Mutating a nanobody against a putative Se/S carrier protein-like domain

The surface this nanobody covers is a patch of beta strands bordered by loops and a helix, where hydrophobic side chains lie among acidic and basic ones. It belongs to a putative Se/S carrier protein-like domain-containing protein from Holophagaceae, and the sequence shown may be just one domain of that protein. Nothing here has been assayed: every structure and every effect on binding is a model's prediction.

Target sequence: MLLLATYPSTHAALRAEQRLKAAGFAVDLIPVPRQIRSSCGFCLLVETAGTEGPVRDSGPEGLWTVLDPLPGNPRRRYEPHP

Starting nanobody: QVQLVESGGGLVQAGGSLRLSCAASGITISNSLMAWYRQDPGKQRALVARISREGIAVYDDSVKGRFTISRDNAKNTVHLQMNSLKPEDTAVYYCNAIDLDSDDTYWGQGTQVTVSS

Here is the predicted structure of the unmutated complex.
Amino acid sequence: MLLLATYPSTHAALRAEQRLKAAGFAVDLIPVPRQIRSSCGFCLLVETAGTEGPVRDSGPEGLWTVLDPLPGNPRRRYEPHP
Amino acid sequence: QVQLVESGGGLVQAGGSLRLSCAASGITISNSLMAWYRQDPGKQRALVARISREGIAVYDDSVKGRFTISRDNAKNTVHLQMNSLKPEDTAVYYCNAIDLDSDDTYWGQGTQVTVSS
Repeated sequence: MLLLATYPSTHAALRAEQRLKAAGFAVDLIPVPRQIRSSCGFCLLVETAGTEGPVRDSGPEGLWTVLDPLPGNPRRRYEPHP
Repeated sequence: QVQLVESGGGLVQAGGSLRLSCAASGITISNSLMAWYRQDPGKQRALVARISREGIAVYDDSVKGRFTISRDNAKNTVHLQMNSLKPEDTAVYYCNAIDLDSDDTYWGQGTQVTVSS
């Protein structure tokens, strides 16, 4: 499952990125999509591969499931992830 | 125009190996999150492996130790080395790109892998 994780600050996002990389997660830091409200301008895309506990422990303010685009539009979609 | 073209699928005996390739055009994969997915008849696509920009790879539990995802940014390609193949690995395999410069996701057309017992 691919998640988008938002954080309270850029420093929090950068720390979370380092921790998740060290734990072996495929994670990339990206600008927050326009669809998402966030306290800072950067977030993480993280592939959980069925294990989301370490992502939750990284201190996100919000989690979003990355959905496949609708037909005819390559734009990614997001929905709140419990 | 973004295009992902898979190759390297086919029929193989159980215990054998295949190497899938995905050639990308219209995007530069060095700034993309790349993956391989599989699709079984009547099911949604399922993750097989994903690799970050920096080369950290994650795998579905069913393929760990047997499959290896890799990227070659110079050739703009991503690969899936499939070893110790099982009949359960039979599926259509798709290349997936998450463009990190935009909000866009791209899919290839798929390549069939058939593993006979």

Residues are numbered sequentially along each chain, with no antibody scheme. The binder's CDR2 lies along the target from K21 to L29, its CDR3 reaches I30 and the loop around P74 and R76, and its CDR1 touches L2. Every mutation is made in the binder, and each mutant is compared with the baseline, the best design up to that point.

Should the binder carry D104G, its predicted affinity for the target will rise. In CDR3, D104 rests against the target's P74, forms a salt bridge with R75 and hydrogen bonds to R76 through its backbone. Glycine keeps only the backbone bond, while the binder's D103 switches its salt bridge from R76 to R75. The acid at 104 thus seems dispensable, and glycine's flexibility may help the loop settle. D104G enters the baseline.

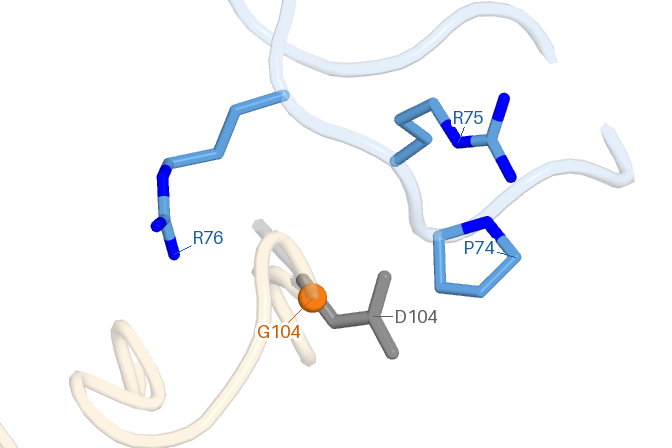
D104G beside target residues P74, R75 and R76, with the old side chain in gray, the new one in orange and the target's residues in blue. These views use one predicted model apiece and draw its polar contacts as dashes; the text counts only contacts that most of the models share.

Carrying L100I/Y106W, the binder forms a modelled interaction that is weaker than the baseline's. Both CDR3 positions keep their target partners, D28 and I30 for residue 100 and P74 for residue 106. The contacts do not explain the loss, and neither mutation can be blamed alone.

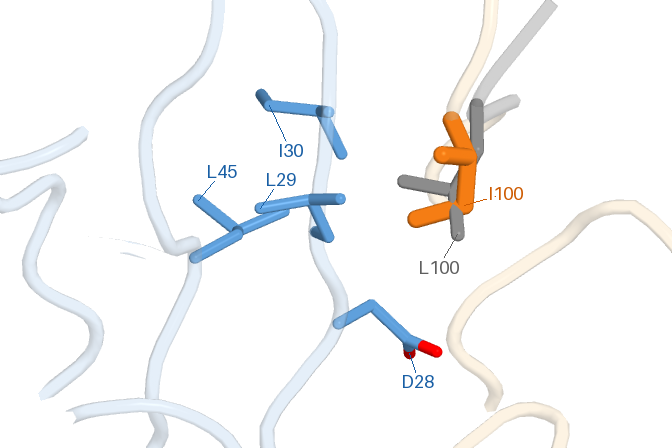
L100I with target residues D28, L29, I30 and L45.

In simulations of the complex, the R53D mutant is predicted to bind far less favorably than the baseline. R53, in CDR2, makes a salt bridge and a backbone hydrogen bond with the target's D28, and also bonds to the backbone of L29. With aspartate, the binder cannot be placed reliably. Repulsion between the new acid and D28 is a likely cause.

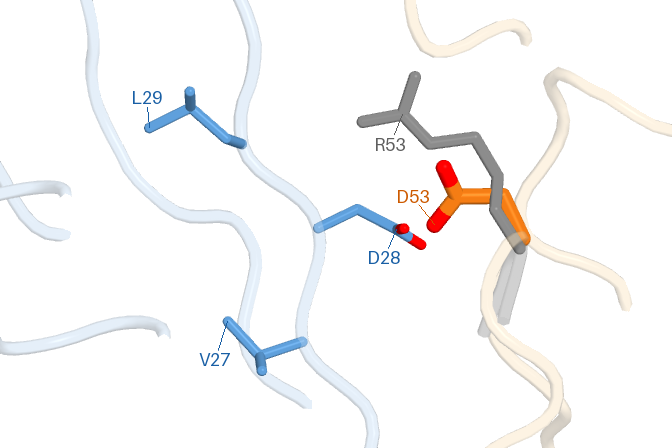
R53D laid onto the earlier design's pose, with target residues V27, D28 and L29.

For E54Y, the predicted direction of binding is downward. E54, in CDR2, forms a salt bridge with K21 on the target's helix, though it also sits near the like charge of E17. Tyrosine removes that repulsion and still touches K21, but it cannot form the bridge. The attraction apparently matters more than the repulsion.

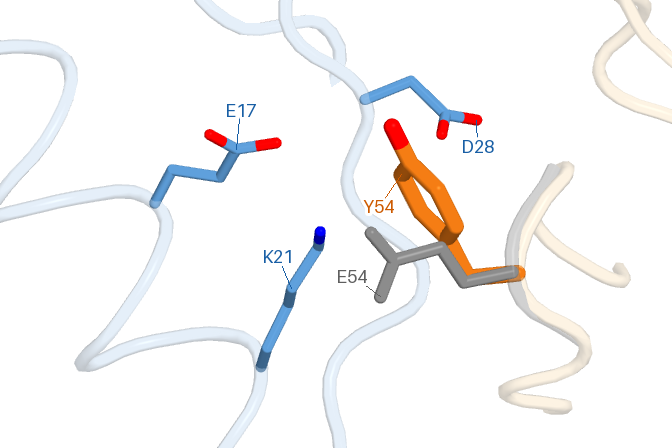
E54Y with target residues E17, K21 and D28.

If I56T is introduced, the computed verdict is impaired binding. I56, in CDR2, spreads over the target's K21, G24, F25 and A26. Threonine reaches only A26, and the binder's V58 loses touch with A49. A smaller, more polar side chain probably covers this shallow patch less well.

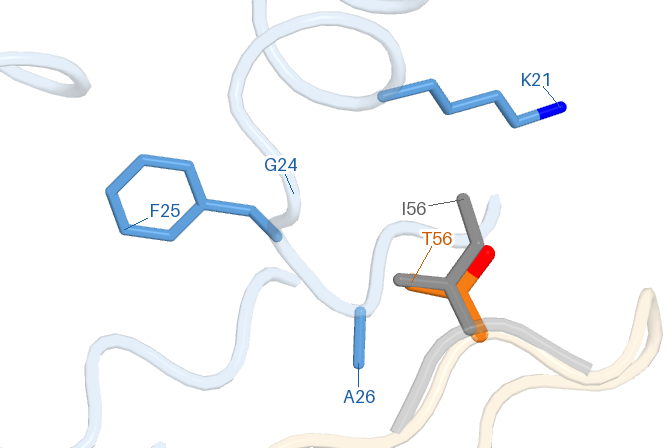
I56T with target residues K21, G24, F25 and A26.

Should the binder carry L100V/S102K, its predicted affinity will hold about steady. In CDR3, valine keeps the target's I30 but lets go of D28, and residue 102 loses its backbone bond to R76. The binder's L33 moves from L2 to D28, and D103 loses its bridge to R75. These contacts may be minor, or the mutations may offset each other. The baseline stays as it is.

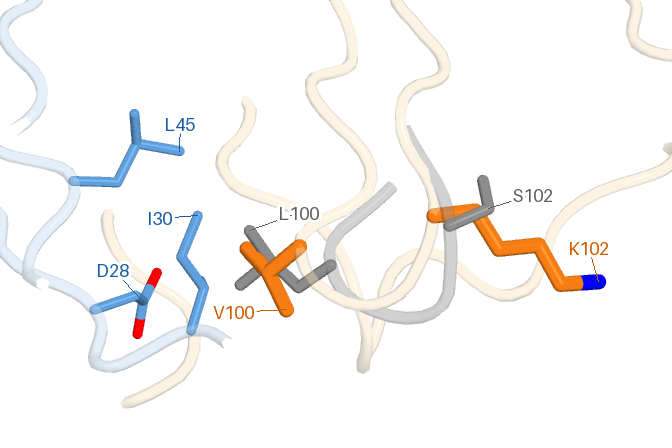
L100V/S102K with target residues D28, I30 and L45.

Carrying R53W, the binder is expected to interact far more weakly than the baseline. Arginine's bonds to the target's D28 and L29 give way to a complex with no dependable arrangement. Tryptophan is uncharged, so repulsion cannot be the reason here. Its rigid ring may simply be too bulky beside the target's strand.

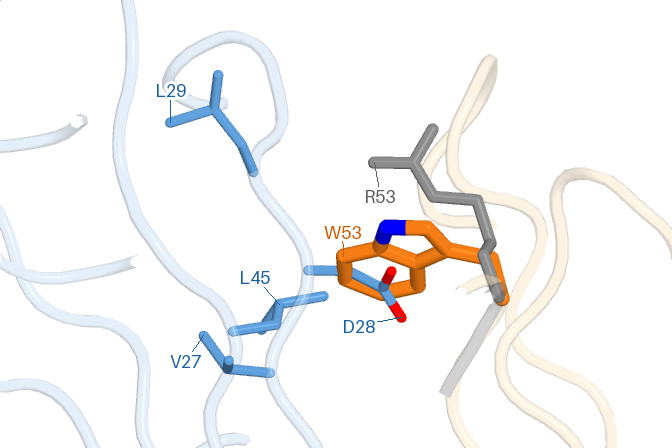
R53W laid onto the earlier design's pose, with target residues V27, D28, L29 and L45.

In simulations, the I98Q mutant is predicted to bind more favorably than the baseline. I98, in CDR3, only leans on the target's R76. Glutamine hydrogen bonds to R76 and also reaches L2, while the binder's E54 no longer sits close to E17. A side chain with a nonpolar stem and a polar tip plausibly suits a spot between a leucine and an arginine. I98Q joins D104G in the baseline.

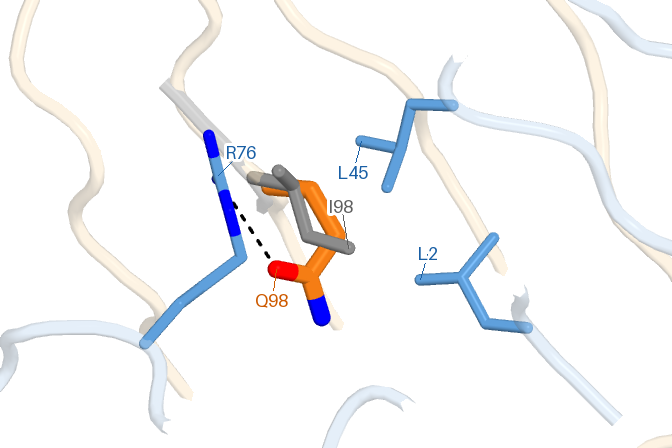
I98Q with target residues L2, L45 and R76.

For L33A/A57R, the predicted direction is steeply downward. L33, in CDR1, nestles against the target's L2 and L45, and A57, in CDR2, just grazes G24. Neither replacement holds a lasting contact. The binder shifts, loosening R53 from the target's D28, I56 from G24 and V58 from A49. Lost hydrophobic contact is a plausible cause, though this pair cannot separate it from the effect of the arginine.

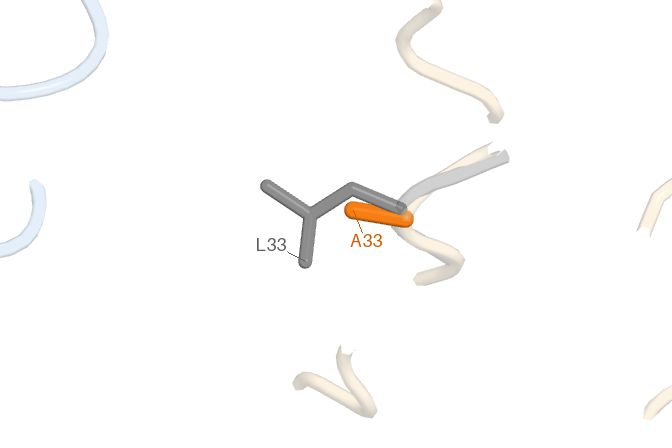
L33A, with the old binder laid onto the new pose and no target residue near enough to draw.

If Y106L is introduced, the computed verdict is severe impairment. Y106, in CDR3, lies against the target's P74, a contact that leucine does not sustain, and the binder's framework residue L47 parts from A49. Aromatic rings stack well on proline, which may be why hydrophobicity alone is not enough here.

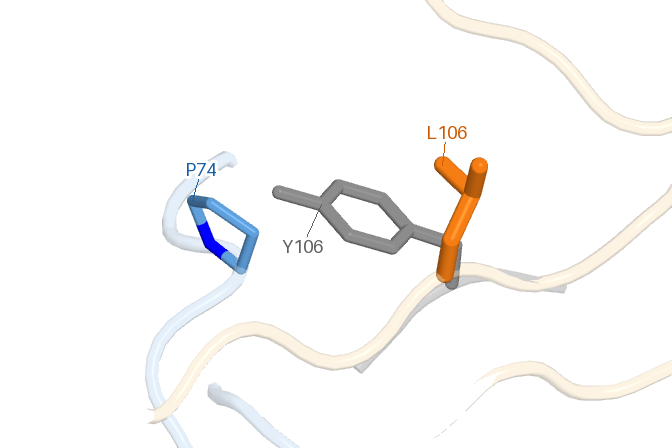
Y106L with target residue P74.

Should the binder carry R53S/T105S, its predicted affinity will rise. Serine at 53 gives up the salt bridge to the target's D28, but keeps the backbone bond and adds a hydrogen bond from its side chain. Serine at 105, in CDR3, preserves threonine's contact with P69 and its backbone pairing with P74, and the binder's D103 gains contact with Y78. Position 53 therefore need not be positive, and a compact hydrogen bond donor appears to serve where an acid or a large ring does not. The credit cannot be divided, and both mutations enter the baseline.

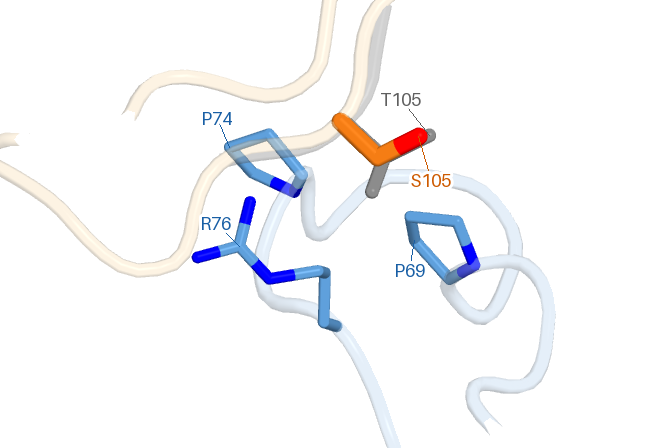
T105S with target residues P69, P74 and R76.

Carrying S52D, the binder forms a modelled interaction far weaker than the baseline's. S52, in CDR2, fits against the target's A26, whereas the aspartate mutant finds no trustworthy placement. The site may be tight, and a negative charge there would also lie near the target's D28.

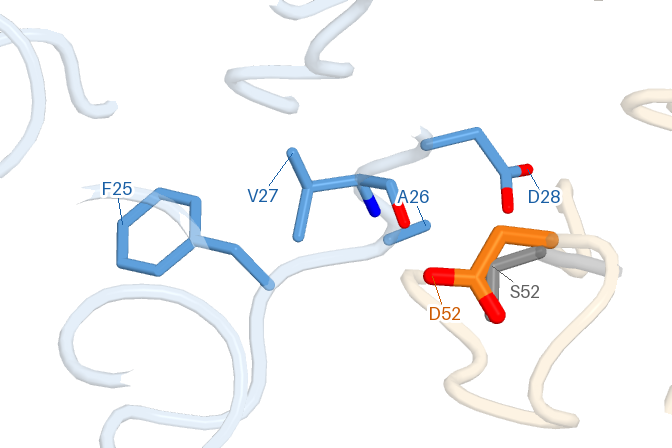
S52D laid onto the earlier design's pose, with target residues F25, A26, V27 and D28.

In simulations, the L100F mutant is expected to bind less favorably than the baseline. Phenylalanine touches the target's D28 and I30 just as leucine does, but the binder's L47 loses A49 and its D103 loses Y78. The larger ring may nudge the binder enough to loosen these other contacts.

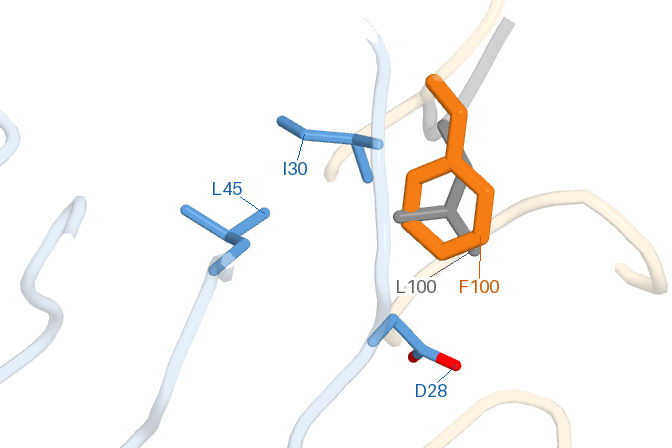
L100F with target residues D28, I30 and L45.

For S52N/G104D, the predicted direction is downward. Asparagine keeps the target's A26 and adds hydrogen bonds to D28 and the backbone of V27. The restored aspartate, however, only brushes P74 and lacks glycine's bond to R76. The binder shifts, bringing its Y37 onto the target's D68 and P69 while drawing L47 off E47 and A49, and R50 out of close packing with E47. The result fits the earlier preference for glycine at 104, although the asparagine may contribute. New hydrogen bonds do not guarantee a better complex.

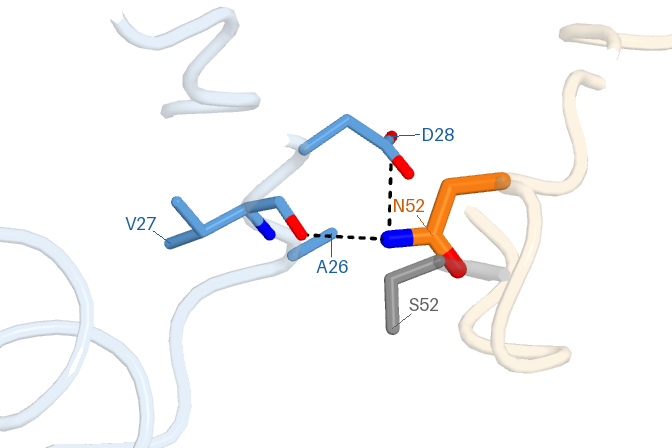
S52N with target residues A26, V27 and D28.

If Q98I is introduced, the computed verdict is severe impairment. Isoleucine still touches the target's R76 but forfeits the hydrogen bond and the contact with L2. The binder's D103 also loses Y78 and its L47 loses A49, and new contacts from I56 to A26 and from S105 to R76 evidently do not compensate. This reversal supports glutamine at 98 in a second background.

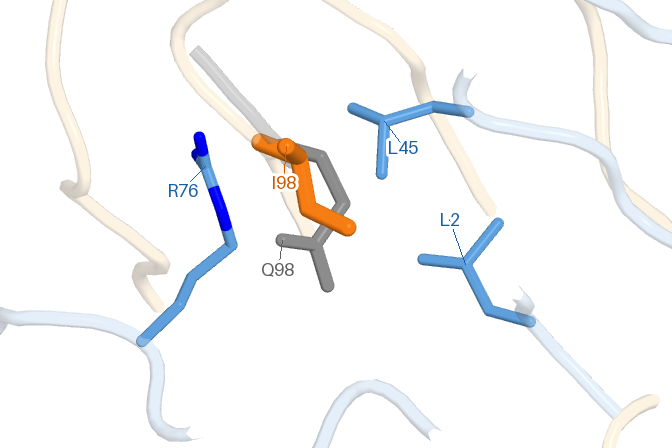
Q98I with target residues L2, L45 and R76.

Should the binder carry L33V, its predicted affinity will fall sharply. Valine keeps no stable hold on the target's L2 or L45, and the binder's D103 slips from Y78. With position 33 changed alone, the inference is firmer: valine, like alanine, seems too short to reach this hydrophobic spot.

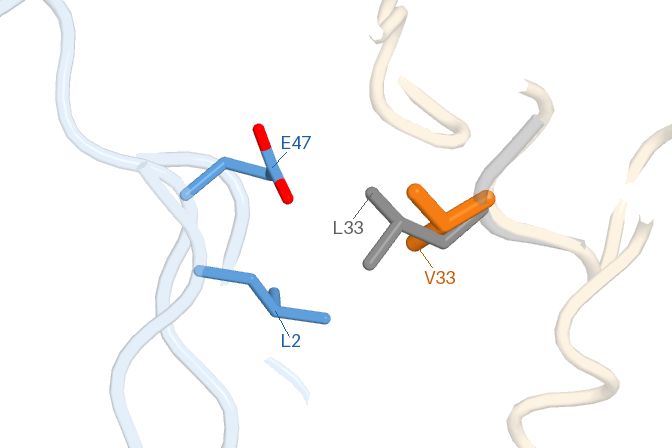
L33V, with the old binder laid onto the new pose, beside target residues L2 and E47.

Carrying S52Y/S53Y, the binder is expected to interact far more weakly than the baseline. The serines sit against the target's A26 and hydrogen bond to D28, but with tyrosines the position of the binder becomes uncertain. Crowding along the strand is a reasonable guess, and either ring could be responsible.

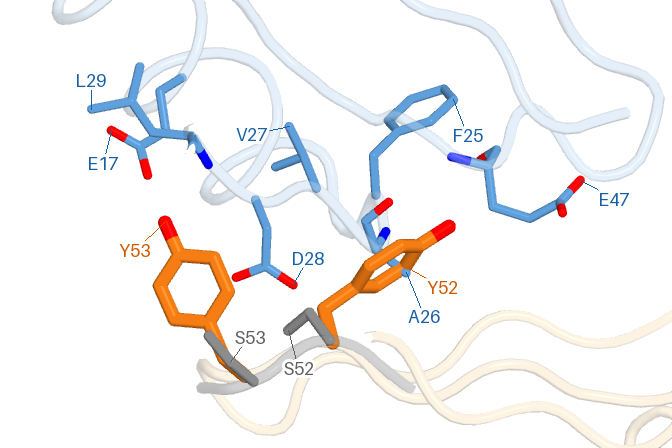
S52Y/S53Y laid onto the earlier design's pose, with target residues including A26, V27, D28 and L29.

In simulations, the S105F mutant is predicted to bind far less favorably than the baseline. S105 tucks against the target's P69 and pairs backbone to backbone with P74, while the phenylalanine mutant yields no convincing complex. Serine and threonine both fit here, so the ring probably needs more room than this loop allows.

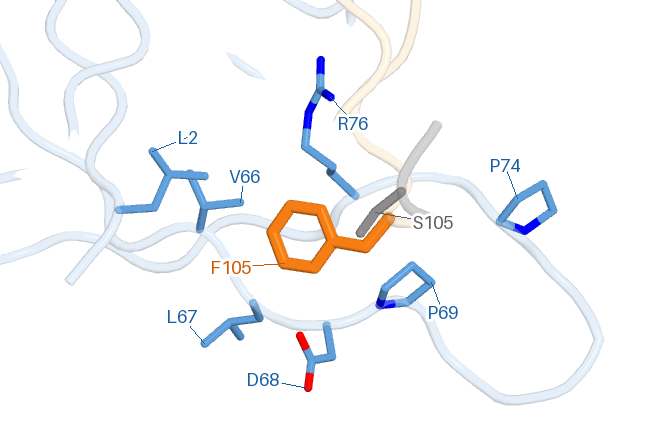
S105F laid onto the earlier design's pose, with target residues including D68, P69, P74 and R76.

The best design overall carries R53S/I98Q/D104G/T105S. It is predicted to bind far better than the starting nanobody, and its interface is modelled with confidence.

Final nanobody: QVQLVESGGGLVQAGGSLRLSCAASGITISNSLMAWYRQDPGKQRALVARISSEGIAVYDDSVKGRFTISRDNAKNTVHLQMNSLKPEDTAVYYCNAQDLDSDGSYWGQGTQVTVSS

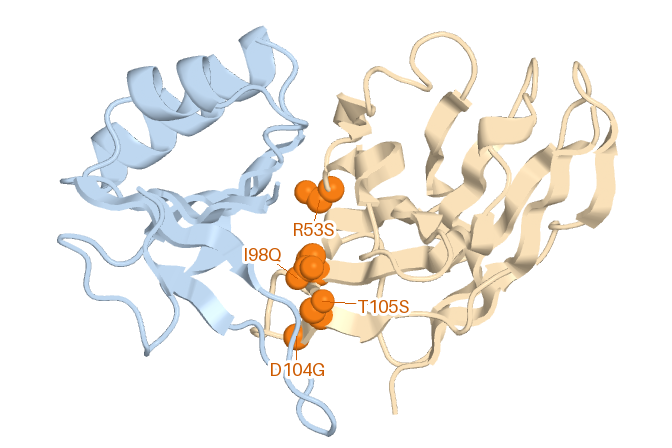
The whole final complex, with the target in pale blue, the binder in pale orange and the side chains that differ from the start as orange spheres.

For this target, the predictions favor hydrophobic side chains with enough reach: leucine at binder position 33 for the target's L2 and L45, isoleucine at 56 for the patch from K21 to F25, and tyrosine at 106 for P74. Leucine remains the choice at 100, beside I30, although valine is tolerated together with S102K. Along the target's strand, they favor serines at 52 and 53, next to A26 and D28, with glutamate at 54 to pair with K21. Around the target's R76, they favor glutamine at 98, glycine at 104 and a small residue at 105, with the CDR3 backbone supplying hydrogen bonds. The binder's R50, paired with E47, and D103, against R76 and Y78, also belong to the interface but are untested by mutation. The predictions argue against acids at 52 or 53, large rings at 52, 53 or 105, phenylalanine at 100, isoleucine at 98, and smaller side chains at 33, 56 or 106.